# A minibinder for a Methyloceanibacter Nudix hydrolase domain-containing protein

Target sequence: MPARVDAWGCEALYTPMAVIDLSAVILYDDQDRILLQHRTDDAPTFPGYWSFFGGGVEPGETLEEAAVREAYEELSYALKAPCHWLSQRFSNAGRAYAQHIFLEPYDGAELILGEGQAMKWFAPNETGVLLMSAHARAAVEALDRWLAWASADVTGEGD

Starting binder: MTTEELVERVYRAARRHGYLSAGLPPEEGIGPDRDFLMLQIFLNKVRRALRDDADRMSPEAVAEYRELADLLAEAIAELNARR

Co-folded model of the target and the binder:
Amino acid sequence: MPARVDAWGCEALYTPMAVIDLSAVILYDDQDRILLQHRTDDAPTFPGYWSFFGGGVEPGETLEEAAVREAYEELSYALKAPCHWLSQRFSNAGRAYAQHIFLEPYDGAELILGEGQAMKWFAPNETGVLLMSAHARAAVEALDRWLAWASADVTGEGD
Amino acid sequence: MTTEELVERVYRAARRHGYLSAGLPPEEGIGPDRDFLMLQIFLNKVRRALRDDADRMSPEAVAEYRELADLLAEAIAELNARR
Repeated sequence: MPARVDAWGCEALYTPMAVIDLSAVILYDDQDRILLQHRTDDAPTFPGYWSFFGGGVEPGETLEEAAVREAYEELSYALKAPCHWLSQRFSNAGRAYAQHIFLEPYDGAELILGEGQAMKWFAPNETGVLLMSAHARAAVEALDRWLAWASADVTGEGD
Repeated sequence: MTTEELVERVYRAARRHGYLSAGLPPEEGIGPDRDFLMLQIFLNKVRRALRDDADRMSPEAVAEYRELADLLAEAIAELNARR
């Protein structure tokens, strides 16, 4: 945190917002689709939005441990080697969040939805019609570039 | 073999055999985990080609792609063990 007072004695706006850490997971498959959750209409945050699986980091957990726990709780899926890909900051209802997004390739194991009203696989370019937060949409757009940077040439040339 | 060398071998195989093609790698991402993610993405694409296109590939192409998948899997495991 920067110093609070400059040479003129002016109080700087350095009041830190408490940042709430979230760990999120995006599974992707061998067709470059990603798994998203449709949040319930009564969810405490972003009701009815499509978003990532995940949640708050508990005391004593690492960011990765939280992602593993949340994936198991929400999908009955045991992450094997989740990779921290991106962290993004956003504000919601006067609170600051840092969302730490982990990626893992989906291995085909059964998925059992534990929370939310639905889950569905989307190609990233199919998500434009979904109700998503600006930060989630930005992450999906960035992931599209990661997953598809070789794929367009393959689909156009491999046939 | 380095990540860059594996990536280049995949690109050469893709150009030689017409089953994978790659543009420029994305610039966003995070430092030490970038290579791990890139190799995982390549491994998925190589395995998809082997699964979906093997009956249209020459035996030489199939053998080369199988070797690349094994090398990618080994590199991914090494990177994972270090992180």

All structures here were modeled, so every effect on binding is a prediction rather than a measurement.

## Trial 1: K45F

The binder swap K45F was expected to hurt. In helix 2, K45 had formed a salt bridge with the target's D32 and hydrogen bonds to S151 and the L147 backbone. Phenylalanine's side chain can make none of these, which may explain why the variant could not be placed reliably.

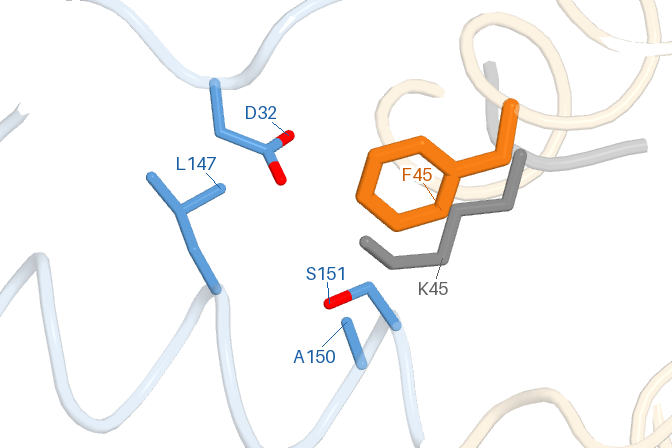
K45F near target D32, L147, A150 and S151, with the old side chain gray, the new one orange and target residues blue. The close-ups each come from a single predicted structure, whose polar contacts are dashed; the text goes by what most predictions agree on, which may be fewer bonds.

## Trial 2: L20M and R83F

Together, the loop swaps L20M and R83F were expected to hurt, and they left the binding position uncertain. L20 had only grazed target V154, whereas the terminal R83 had hydrogen-bonded to the target backbone at A81 and P82. Losing arginine's donors was a plausible cost, but neither swap was tested alone.

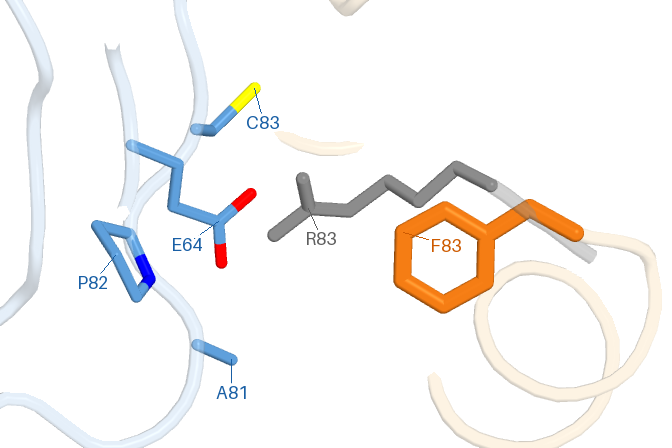
R83F, overlaid on the earlier design's pose, near target A81, P82 and C83.

## Trial 3: Q40F

Q40F was also expected to hurt. The helix 2 glutamine had rested against target P105, and with phenylalanine no dependable binding arrangement emerged. A rigid, nonpolar ring may have suited this spot poorly. The starting design remained the baseline.

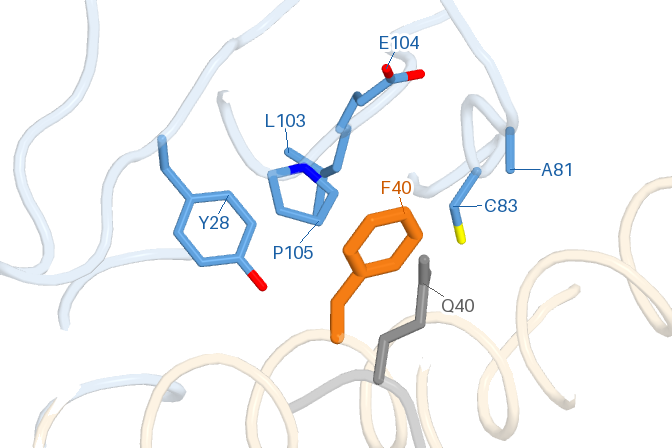
Q40F near target A81, L103 and P105.

## Trial 4: L37I

L37I was expected to make little difference and was not kept. Either side chain sat in helix 2 against the target's hydrophobic patch of C83, W85, L103 and W146. Elsewhere, a few contacts disappeared, including the hydrogen bond from binder K45 to target S151.

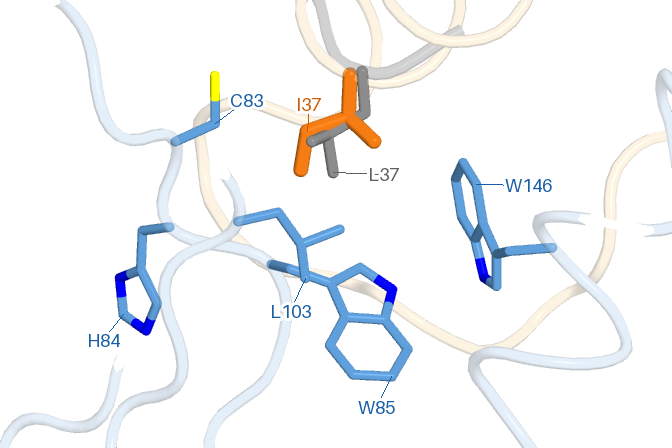
L37I among target C83, W85, L103 and W146.

## Trial 5: Q40R

Q40R was expected to help, and it became the baseline. Arginine kept glutamine's contact with target P105 and added hydrogen bonds to the backbone of A81 and L103. Its length and hydrogen-bond donors probably let it reach carbonyls that glutamine had missed and phenylalanine could not satisfy. Binder R48 also traded its contacts with target D30 for a salt bridge to D32.

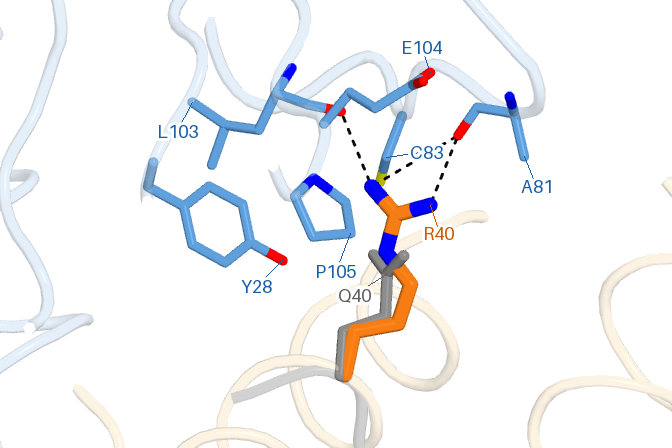
Q40R near target A81, L103 and P105.

## Trial 6: S21A

With S21A, predicted binding was essentially unchanged, so the baseline stood. Both serine and alanine merely brushed the target's loop around A150, suggesting that the hydroxyl at this binder loop position contributed little.

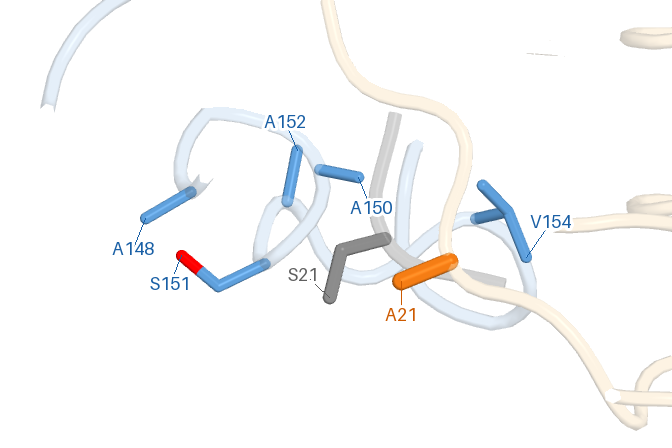
S21A beside target A150, S151 and A152.

## Trial 7: K45N

K45N was expected to hurt badly, and the variant had no trustworthy placement. Asparagine is polar, but it is neutral and much shorter than the lysine that had linked target D32 and the L147 backbone. Taken with K45F, this suggested that the site needed positive charge, reach or both.

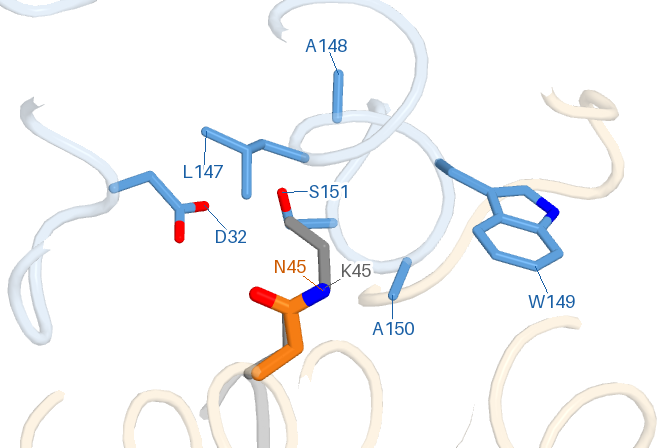
K45N near target D32 and L147.

## Trial 8: L37M and R40S

Pairing L37M with R40S was expected to hurt severely and left the pose unresolved. Methionine put a more flexible chain where leucine had met the target's hydrophobic patch. Serine was probably too short to preserve arginine's bonds to the target's A81 and L103 backbone. The separate costs of these swaps remained unknown.

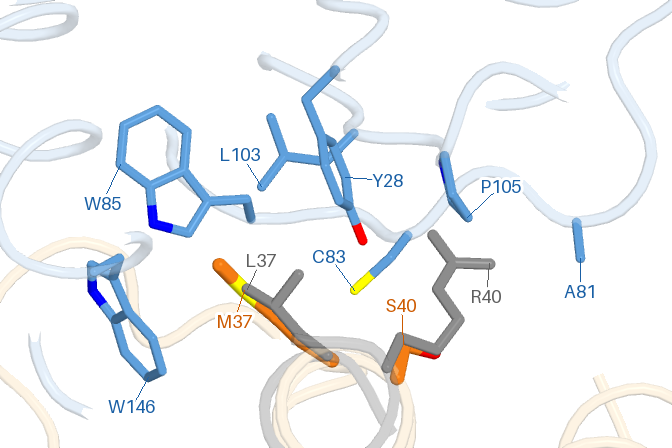
L37M and R40S near target A81, C83, W85, L103, P105 and W146.

## Trial 9: K45E and R83F

K45E with R83F was expected to do considerable harm, again without a credible pose. Glutamate put a negative charge where lysine had paired with target D32, inviting repulsion, while phenylalanine replaced an arginine bonded to the target's P82 backbone. The result fitted the earlier swaps at position 45, though R83F could have contributed.

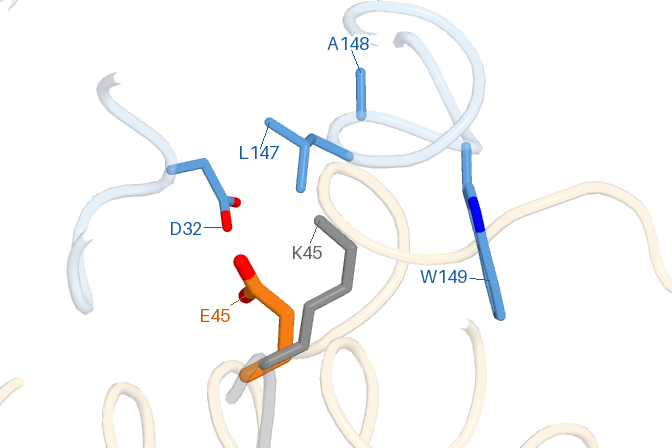
K45E, overlaid on the earlier design's pose, near target D32 and L147.

## Trial 10: Y19I and I30D

The loop swaps Y19I and I30D were expected to help greatly, and both joined the baseline. Y19 had made no consistent contact, and I19 only skimmed target D153 and V154.

At binder position 30, aspartate retained isoleucine's backbone hydrogen bond with target W85. It gave up packing against that residue, but touched L86 and hydrogen-bonded to the S87 backbone. Binder G31 gained its own backbone bond with W85. Better pairing along this target strand was a plausible source of the gain, although the two swaps were not separated.

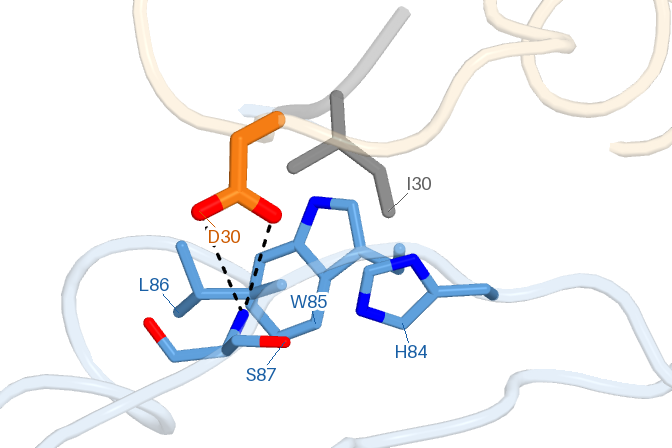
I30D beside target W85, L86 and S87.

## Trial 11: L37I

On this baseline, L37I was expected to help and was carried forward. Isoleucine touched the same target residues as leucine: C83, W85, L103 and W146. The gains appeared farther along helix 2, where binder I41 and F42 now contacted target W149 and the M38 backbone hydrogen-bonded to it. Isoleucine's branching may have seated the helix differently. Since the same swap had been neutral in trial 4, its value apparently depended on the intervening changes.

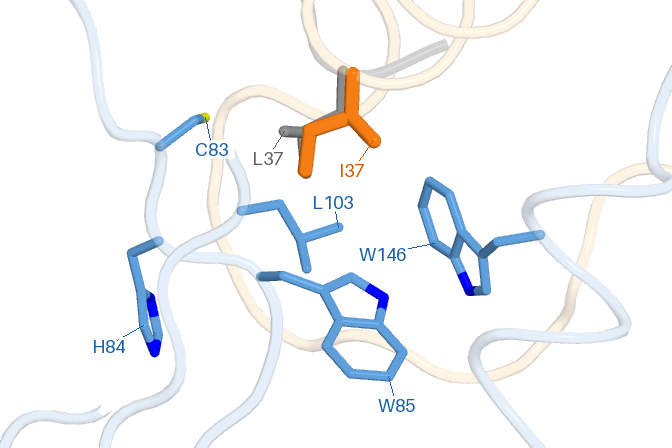
L37I against target C83, W85, L103 and W146.

## Trial 12: I37L and N44M

Combining I37L with N44M was expected to hurt substantially. Leucine kept the same partners, and methionine extended position 44's contact from target D30 to Y28 and D29. However, binder residues 19 to 21 lost contacts with target W149, S151 and A152. Undoing the previous swap probably cost something, and a nonpolar chain beside two aspartates may have added to it.

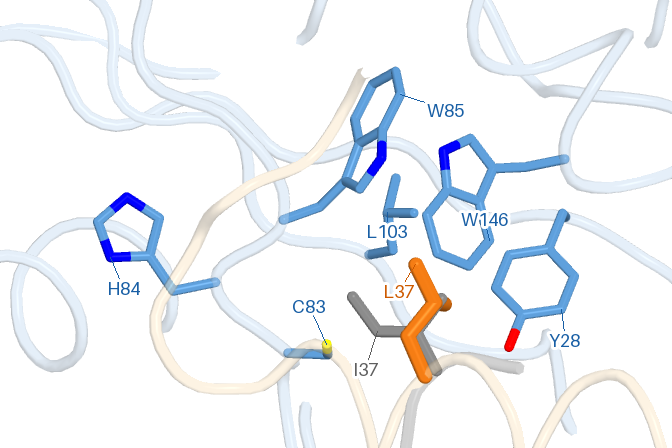
I37L among target C83, W85, L103 and W146.

## Trial 13: D33P

D33P was expected to hurt sharply. D33, just before helix 2, had hardly reached target C83, and proline made no lasting contact. Yet the binder shifted, pulling its Y11 and L20 away from target W149 and its I19 from A152. Proline's restricted backbone may have reshaped the turn into the helix.

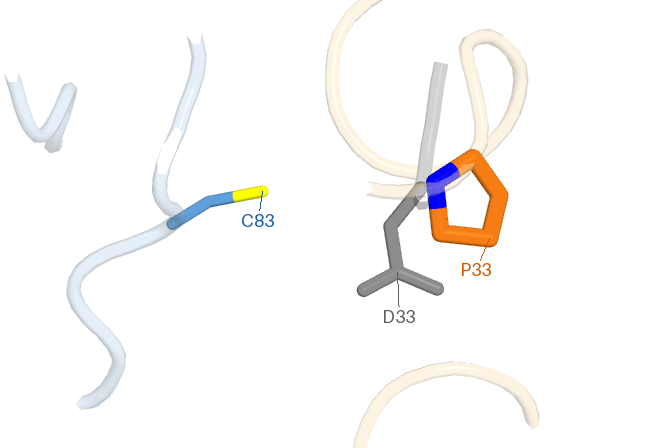
D33P near target C83.

## Trial 14: I41Y

A large loss in predicted binding followed I41Y. The helix 2 isoleucine had nestled among target Y28, W146, L147 and W149. Tyrosine kept Y28 and L147 and reached L143, but lost both tryptophans. Binder S21 and G23 also lost their backbone bonds to the target, suggesting that the larger ring disturbed the surrounding fit.

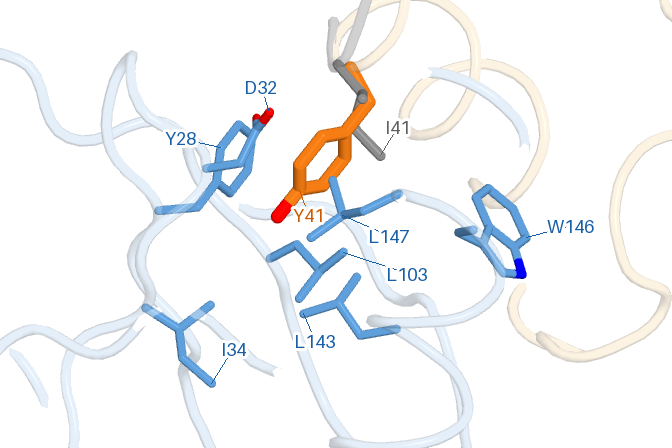
I41Y among target Y28, L143, W146 and L147.

## Trial 15: F36A and R51L

F36A and R51L, both in helix 2, were together expected to hurt heavily. Alanine kept only a trace of phenylalanine's contact with target C83, and leucine forfeited the salt bridge to target D30. Binder Y11 and L20 also left target W149. Either the lost packing or the lost charge could have mattered.

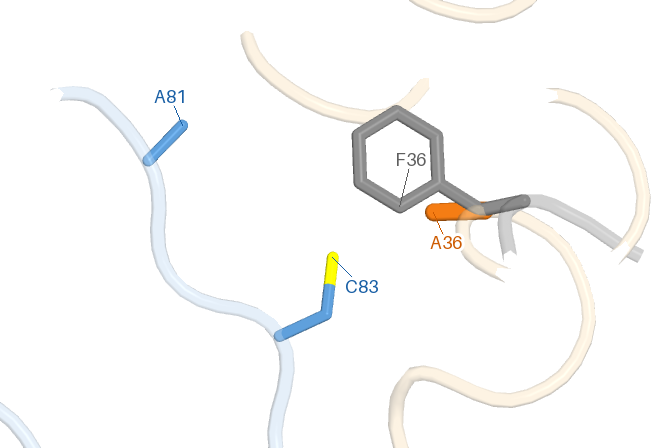
F36A near target A81 and C83.

## Trial 16: I19G and D30I

I19G with D30I was expected to hurt a great deal, leaving the baseline unchanged. Glycine lost I19's contact with target A152. Isoleucine at position 30 scarcely met target W85 and lacked aspartate's hydrogen bonds to the W85 and S87 backbone. This supported the value of the trial 10 pair without showing which member mattered more.

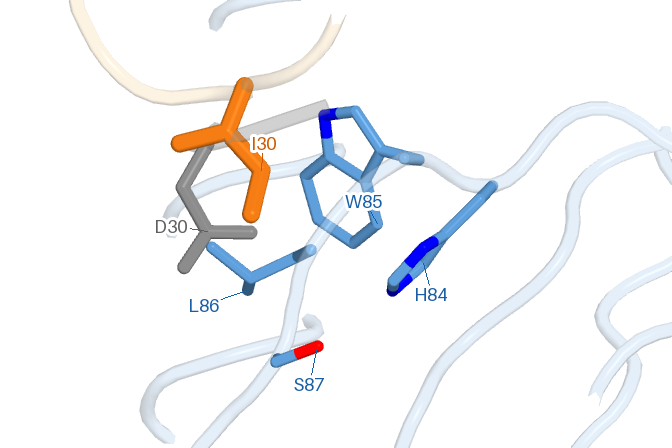
D30I beside target W85, L86 and S87.

## The resulting design

The best design came from trial 11 and carried Y19I, I30D, L37I and Q40R. It was predicted to bind far better than the start, with a confidently modeled interface.

Final binder: MTTEELVERVYRAARRHGILSAGLPPEEGDGPDRDFIMLRIFLNKVRRALRDDADRMSPEAVAEYRELADLLAEAIAELNARR

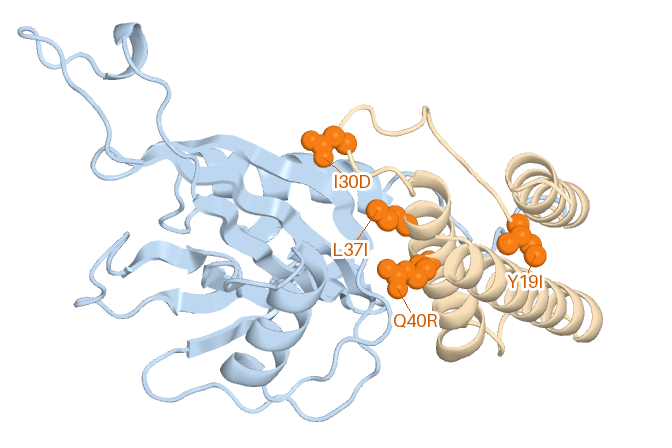
The whole final complex, with the target pale blue, the binder pale orange and side chains that differ from the start as orange spheres.

## What the predictions favor

The predictions favored a hydrophobic center on binder helix 2. I37 covered target C83, W85, L103 and W146, while I41 met Y28, W146, L147 and W149. Compact, branched side chains suited both positions, though isoleucine's advantage at 37 depended on context. Binder Y11, L20, P26, M38 and F42 further surrounded target W149.

Around that center, the models preferred long, positive side chains: binder R40 for the target's A81 and L103 backbone, and K45 for D32 and the L147 backbone. Support for binder I19 against target A152, and for binder D30 along the W85 to S87 strand, came only from paired swaps. The same limit applied to keeping binder F36, N44, R51 and R83.

The clearest things to avoid were replacing K45 with a neutral residue, putting phenylalanine at 40 or tyrosine at 41, and introducing proline at 33, where even a residue with almost no target contact appeared to influence the whole pose.